# Mutating a minibinder against a terminase gpP N-terminus-related DNA-binding protein

The target is a terminase gpP N-terminus-related DNA-binding protein from Corynebacterium belfantii.

Target sequence: MTRYPFEVKLRAVELFNAGWRPADIAVECELRSKMSVYSWAQRHREEGKWGLMSKRERKEHTRMPTRAAFEKSLTDDPAELKKQIAQLLVDKAVLEKELELVKKRRQRHPGSAQQ

Starting binder: MSESEEERRKRIRRNETIMEALDLYKAGKLNKKTVEELKKKYGDDFDSAKELLIELFEDEGLEEEKELVAN

The predicted pose of the binder on its target:
Amino acid sequence: MTRYPFEVKLRAVELFNAGWRPADIAVECELRSKMSVYSWAQRHREEGKWGLMSKRERKEHTRMPTRAAFEKSLTDDPAELKKQIAQLLVDKAVLEKELELVKKRRQRHPGSAQQ
Amino acid sequence: MSESEEERRKRIRRNETIMEALDLYKAGKLNKKTVEELKKKYGDDFDSAKELLIELFEDEGLEEEKELVAN
């Protein structure tokens, strides 16, 4: 069965929320099924970007590298730096969503909607 | 991109219609009544969503669901 990394799923969901046709998203993201876009959009709506990550990705996402390891991972290729910056923005958004979910557990407001 | 804001809003509303229809399908609640409710809720945007829903259901072999949204 086809498995896609988080970055591909996030891109697909972003295009869907921007109003792209699912068929066009499947071509753009090289997906085998446009129905996957809907499933990911649904999970993103319910769990944020966290819902798009596998257990392995969630584990890796929460592990902090040493400073030396992080600096070694950097490239001087602008395209790769752009990818790394995008990944950091994703990480920030996931942490913000996790904080939001923790806050909701503590407050327990019937009828609250995340929109 | 260089589209008008109105065109973007229409595409977004079309995709919202698709999402709600597929939510109903996955919950086992896509039927003639709920399709009529979607038509009332989204009006003309449902017509744009209908074309895409027909394609999605046809690709998945979901003929009954295709006929529900086509009518």

All structures and outcomes here come from computation, and no affinity has been measured.

1. Q: What does Arg8→Lys/Leu22→Ile do to the starting binder? A: Predicted affinity falls sharply, with no reliable pose. In the binder's first helix, Arg8 only grazes target Ala18, while Leu22 rests against target Tyr38. Branching closer to the backbone may spoil that fit, but the two mutations cannot be separated. The starting design remains the incumbent.

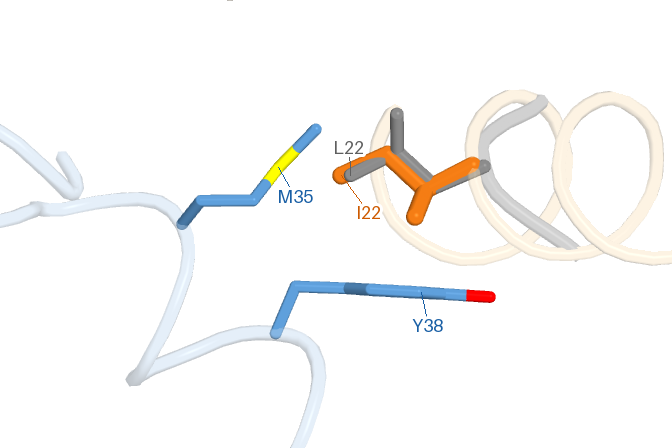
Leu22→Ile overlaid on the earlier pose near target Met35 and Tyr38, with the old side chain gray, the new one orange and target residues blue. Dashes in these pictures mark polar contacts in a single prediction; the text goes by what most predictions agree on, which may be fewer bonds.

2. Q: How does Ile12→Val/Glu20→Asp fare? A: It ranks far higher and becomes the incumbent. Val12 keeps isoleucine's packing on target Ala18. Glu20 had no steady partner, whereas the shorter Asp20 forms a salt bridge with target Arg45. Binder Lys26 also pairs with target Glu46, while binder Leu56 and Asp59 lose hold of target Lys34. The new charge pairs plausibly help, though neither mutation is tested alone.

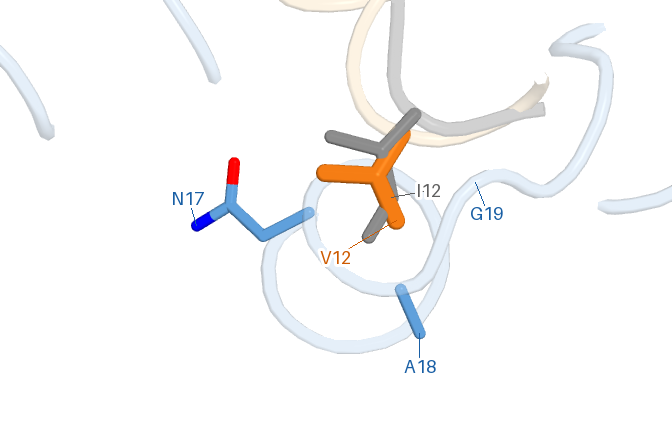
Ile12→Val beside target Asn17, Ala18 and Gly19.

3. Q: What comes of Asp23→Ser/Leu56→Val? A: The pair badly underperforms in silico and yields no trustworthy pose. Binder Asp23 hydrogen-bonds to target Gln42 and pairs with Arg45, despite the like charge of nearby Glu46. Leu56, in the binder's third helix, lies against target Met35 and Tyr38. Serine removes a charge and valine trims a hydrophobic side chain, so either could be responsible.

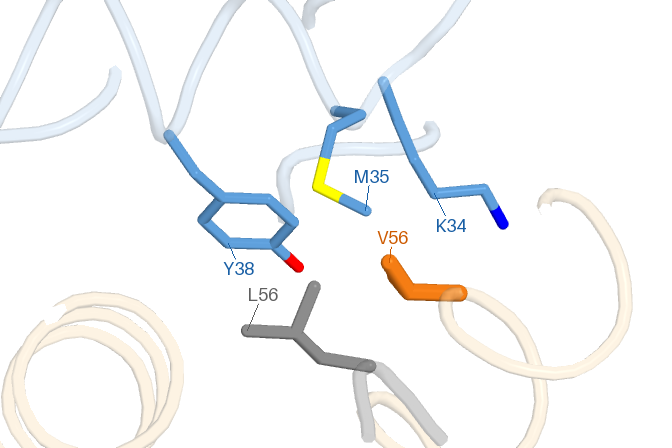
Leu56→Val with target Lys34, Met35 and Tyr38.

4. Q: What happens with Arg14→Leu? A: It is expected to reduce affinity greatly, and the complex cannot be modelled with confidence. Binder Arg14 sits near target Arg21, a like charge, but also hydrogen-bonds to the backbone of Gly19 in the same loop. Leucine's side chain cannot make that bond, which may matter more than easing the repulsion.

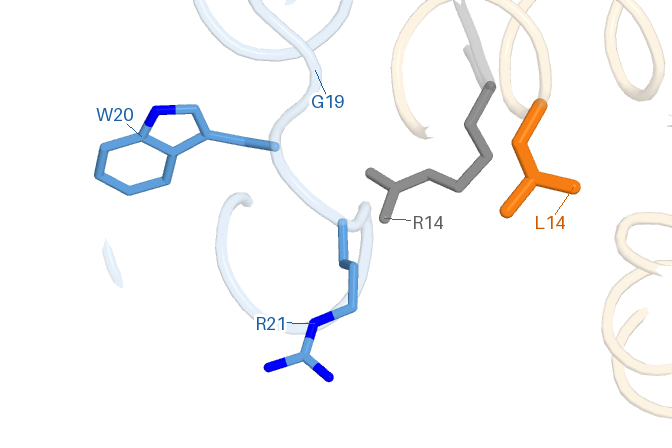
Arg14→Leu next to target Gly19, Trp20 and Arg21.

5. Q: And Leu56→Val by itself? A: Predicted affinity rises, making this the new incumbent. Valine stays against target Tyr38 and gives up leucine's contact with Met35, so the contacts offer no obvious reason for the gain. The result does point to Asp23→Ser as the likely problem in step 3.

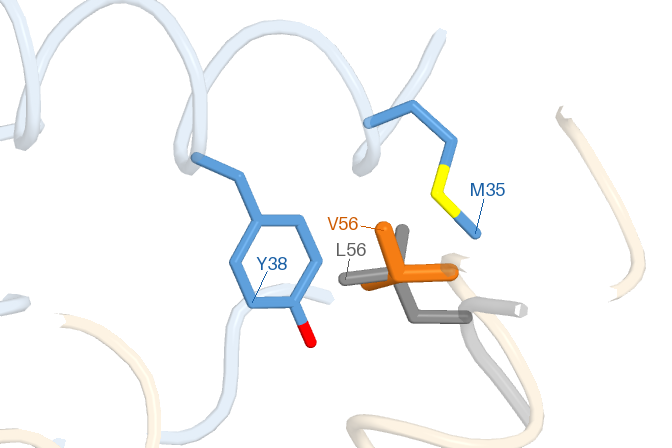
Leu56→Val alongside target Met35 and Tyr38.

6. Q: Where does Met1→Ser/Arg8→Gln land? A: It ranks lower and is dropped. The binder's first residue has no lasting target contact in either form, and Gln8 brushes target Ala18 as arginine did. Binder Met19 even adds a backbone hydrogen bond to target Arg45, and Val56 reaches target Met35. These contacts do not explain the decline.

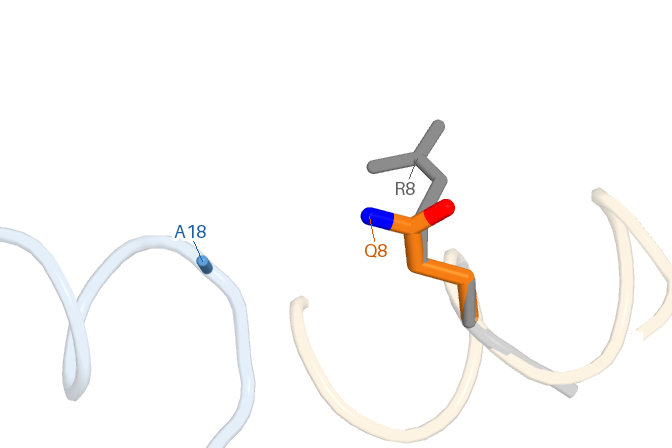
Arg8→Gln near target Ala18.

7. Q: What about Arg8→Gln alone? A: Predicted affinity is essentially unchanged, so the incumbent stays. Glutamine turns a glancing contact into a hydrogen bond with the backbone of target Ala18, to no evident benefit. The loss in step 6 therefore seems to come from Met1→Ser or from the combination.

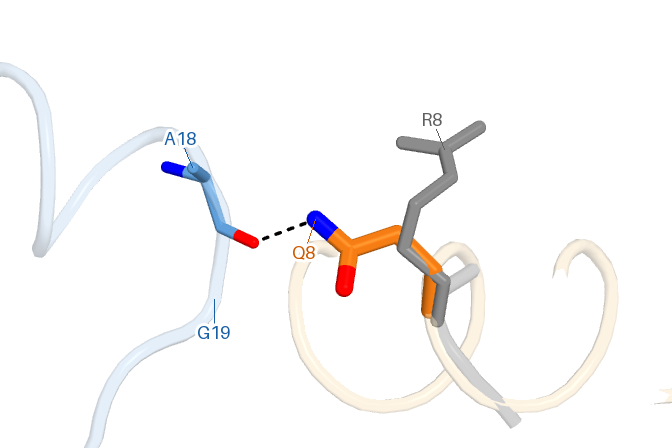
Arg8→Gln with target Ala18 and Gly19.

8. Q: How does Leu52→Ala compare? A: It underperforms the incumbent in silico. Leu52, in the binder's third helix, lightly touches target Arg21, Pro22 and Tyr38, while alanine only skims Tyr38. Binder Glu51 loses its salt bridge to target Arg21, which now lies against binder Arg14. Leucine may help hold this arrangement in place.

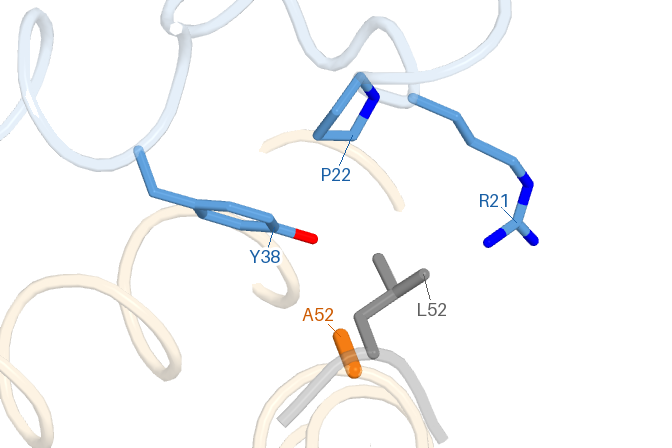
Leu52→Ala facing target Arg21, Pro22 and Tyr38.

9. Q: What is the effect of Glu16→Gln? A: It ranks about level and is not kept. Both side chains make only marginal contact with target Arg45, so this charge on the binder's first helix appears to contribute little.

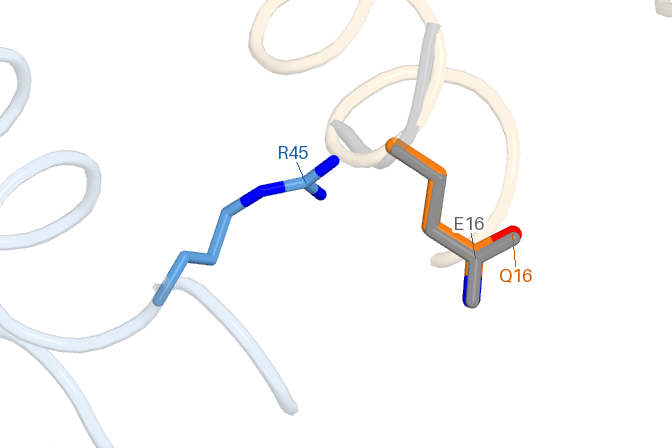
Glu16→Gln near target Arg45.

10. Q: How does Leu52→Glu turn out? A: It is expected to reduce affinity. Where leucine made light contacts, glutamate pairs with target Lys34 and both hydrogen-bonds to and packs against Tyr38. Binder Val56 gains contact with target Met35 as Asp59 loses it. As with alanine, however, binder Arg14 settles against target Arg21 and binder Glu51 loses its salt bridge there. That shared rearrangement may outweigh the new bonds.

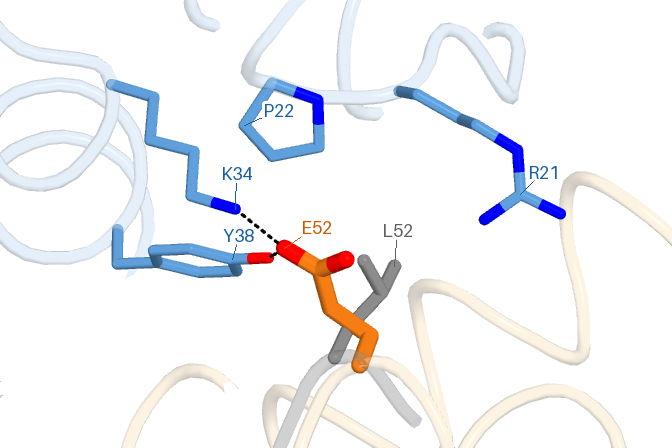
Leu52→Glu among target Arg21, Pro22, Lys34 and Tyr38.

11. Q: What follows from Arg11→Phe? A: Predicted affinity falls steeply, and no dependable pose emerges. Binder Arg11 lies against Gly19 in the target's loop. A rigid ring may fit that exposed backbone less well than a flexible, polar side chain.

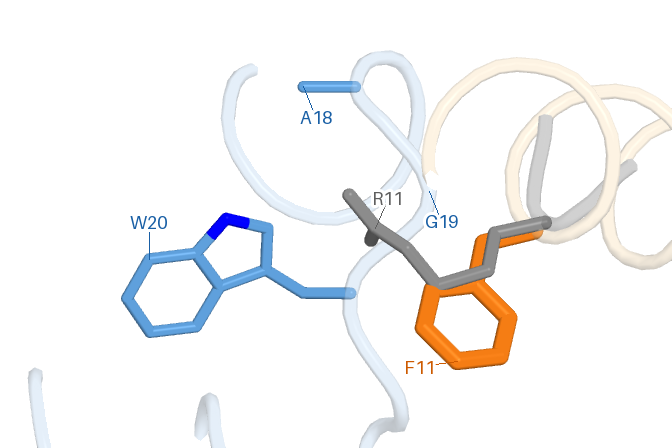
Arg11→Phe superimposed on the earlier pose beside target Ala18, Gly19 and Trp20.

12. Q: How does Asp23→Ser/Ile54→Val do? A: It ranks far lower, with its placement on the target uncertain. Binder Ile54 has no steady target contact, whereas Asp23 engages target Gln42 and Arg45. Valine could affect the binder's fold, but the echo of step 3 suggests that serine, short and uncharged, cannot stand in for aspartate.

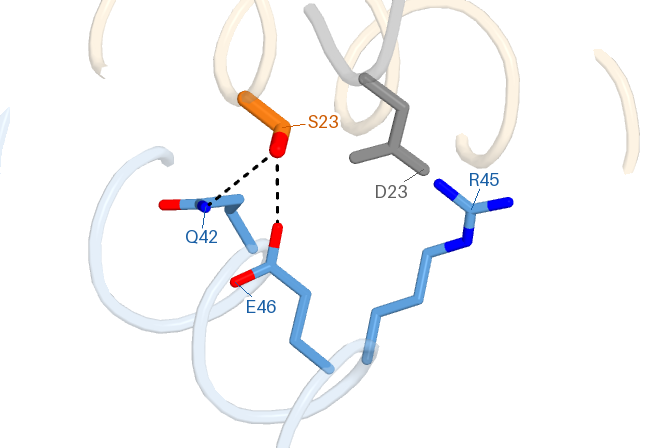
Asp23→Ser opposite target Gln42, Arg45 and Glu46.

13. Q: What does Met19→Tyr/Val56→Trp bring? A: The variant heavily underperforms in silico and has no convincing pose. Binder Met19 nestles among target Phe16, Tyr38, Ala41, Gln42 and Arg45, and binder Val56 also meets Tyr38. Either bulky ring could crowd this surface, and the step cannot tell them apart.

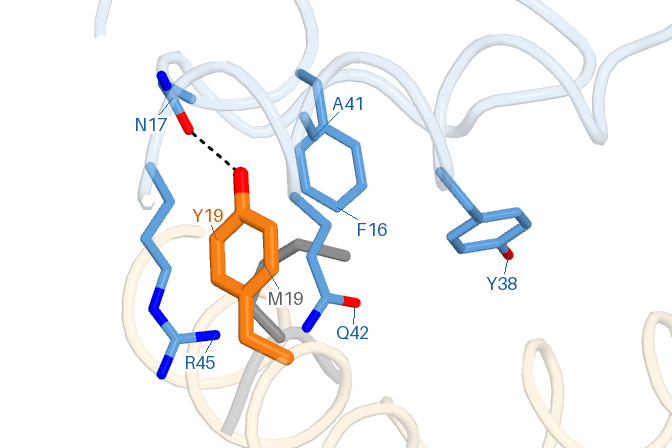
Met19→Tyr amid target Phe16, Tyr38, Ala41, Gln42 and Arg45.

14. Q: Where does Arg14→His rank? A: Far below the incumbent, and without a reliable model of the complex. Histidine can donate a hydrogen bond, but it is shorter than arginine and mostly neutral. Together with step 4, this suggests that bonding to the backbone of target Gly19 takes arginine's reach.

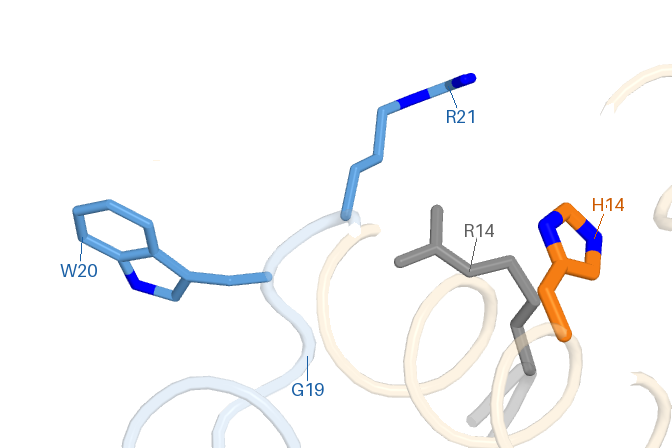
Arg14→His by target Gly19, Trp20 and Arg21.

15. Q: What results from Met19→Phe/Lys32→Pro? A: The pair is expected to reduce affinity severely, and its pose is unresolved. Phenylalanine replaces the flexible methionine that fits between target Phe16 and Tyr38. Binder Lys32 has no steady target contact, but proline could disturb the second helix, where it sits. Either explanation is possible.

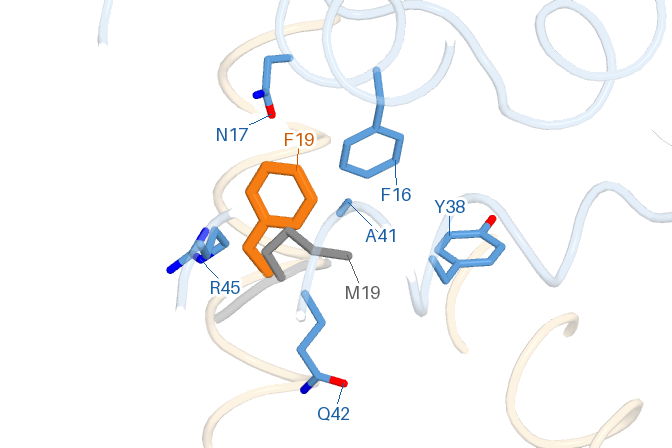
Met19→Phe placed on the earlier pose among target Phe16, Tyr38, Ala41, Gln42 and Arg45.

16. Q: What do we get from Lys32→Pro/Glu67→Arg? A: Predicted affinity holds roughly steady, and the incumbent stands. Neither position, in the binder's second and fourth helices, has a stable target contact before or after. Since proline is tolerated here, Met19→Phe is the likelier cause of the drop in step 15.

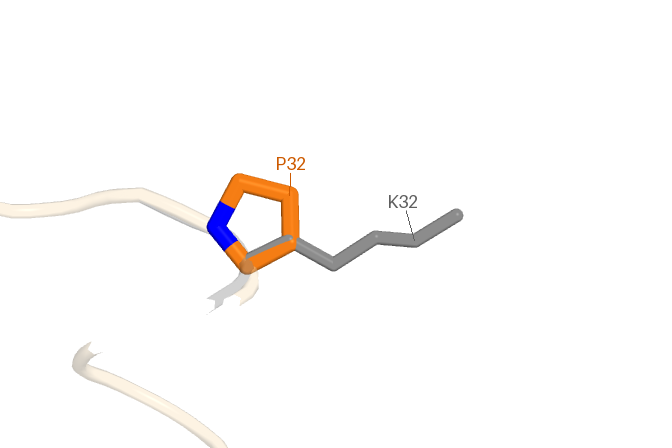
Lys32→Pro with the old binder overlaid on the new pose, and no target residue close enough to draw.

The best design is the one from step 5, carrying Ile12→Val/Glu20→Asp/Leu56→Val. It ranks far higher than the start, and its interface is predicted with confidence.

Final binder: MSESEEERRKRVRRNETIMDALDLYKAGKLNKKTVEELKKKYGDDFDSAKELLIEVFEDEGLEEEKELVAN

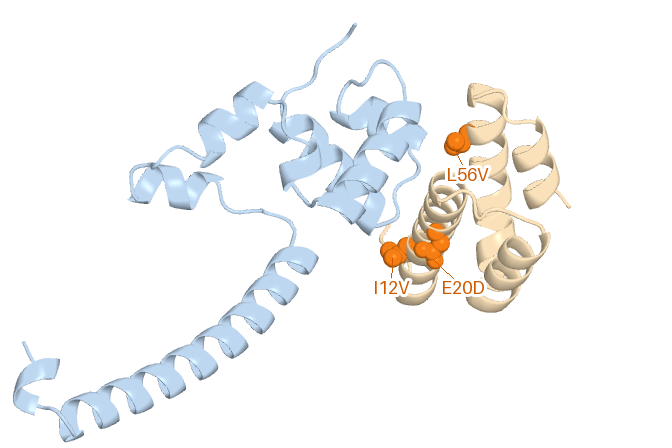
The whole final complex, with the target pale blue, the binder pale orange and side chains that differ from the start as orange spheres.

So what does this target want? The predictions favor a binder whose first helix does most of the work. At the target's loop, that means arginine at binder positions 11 and 14 against Gly19, with Asn15 hydrogen-bonding to the backbone of target Phe16 and Trp20, and Val12 resting on target Ala18. In the middle, they favor flexible Met19 beside target Phe16 and aliphatic side chains at binder positions 18, 22 and 56 around target Tyr38, with valine preferred to leucine at 56.

Complementary charges complete the modelled interface: binder Asp20 and Asp23 meet target Arg45, and binder Lys26, Glu51 and Glu55 meet target Glu46, Arg21 and Lys34, respectively. The predictions argue against shortening Arg14, putting phenylalanine at 11, or swapping Leu52 for alanine or glutamate. Serine at 23 and aromatic rings at 19 also look best avoided, though they are only seen alongside other mutations.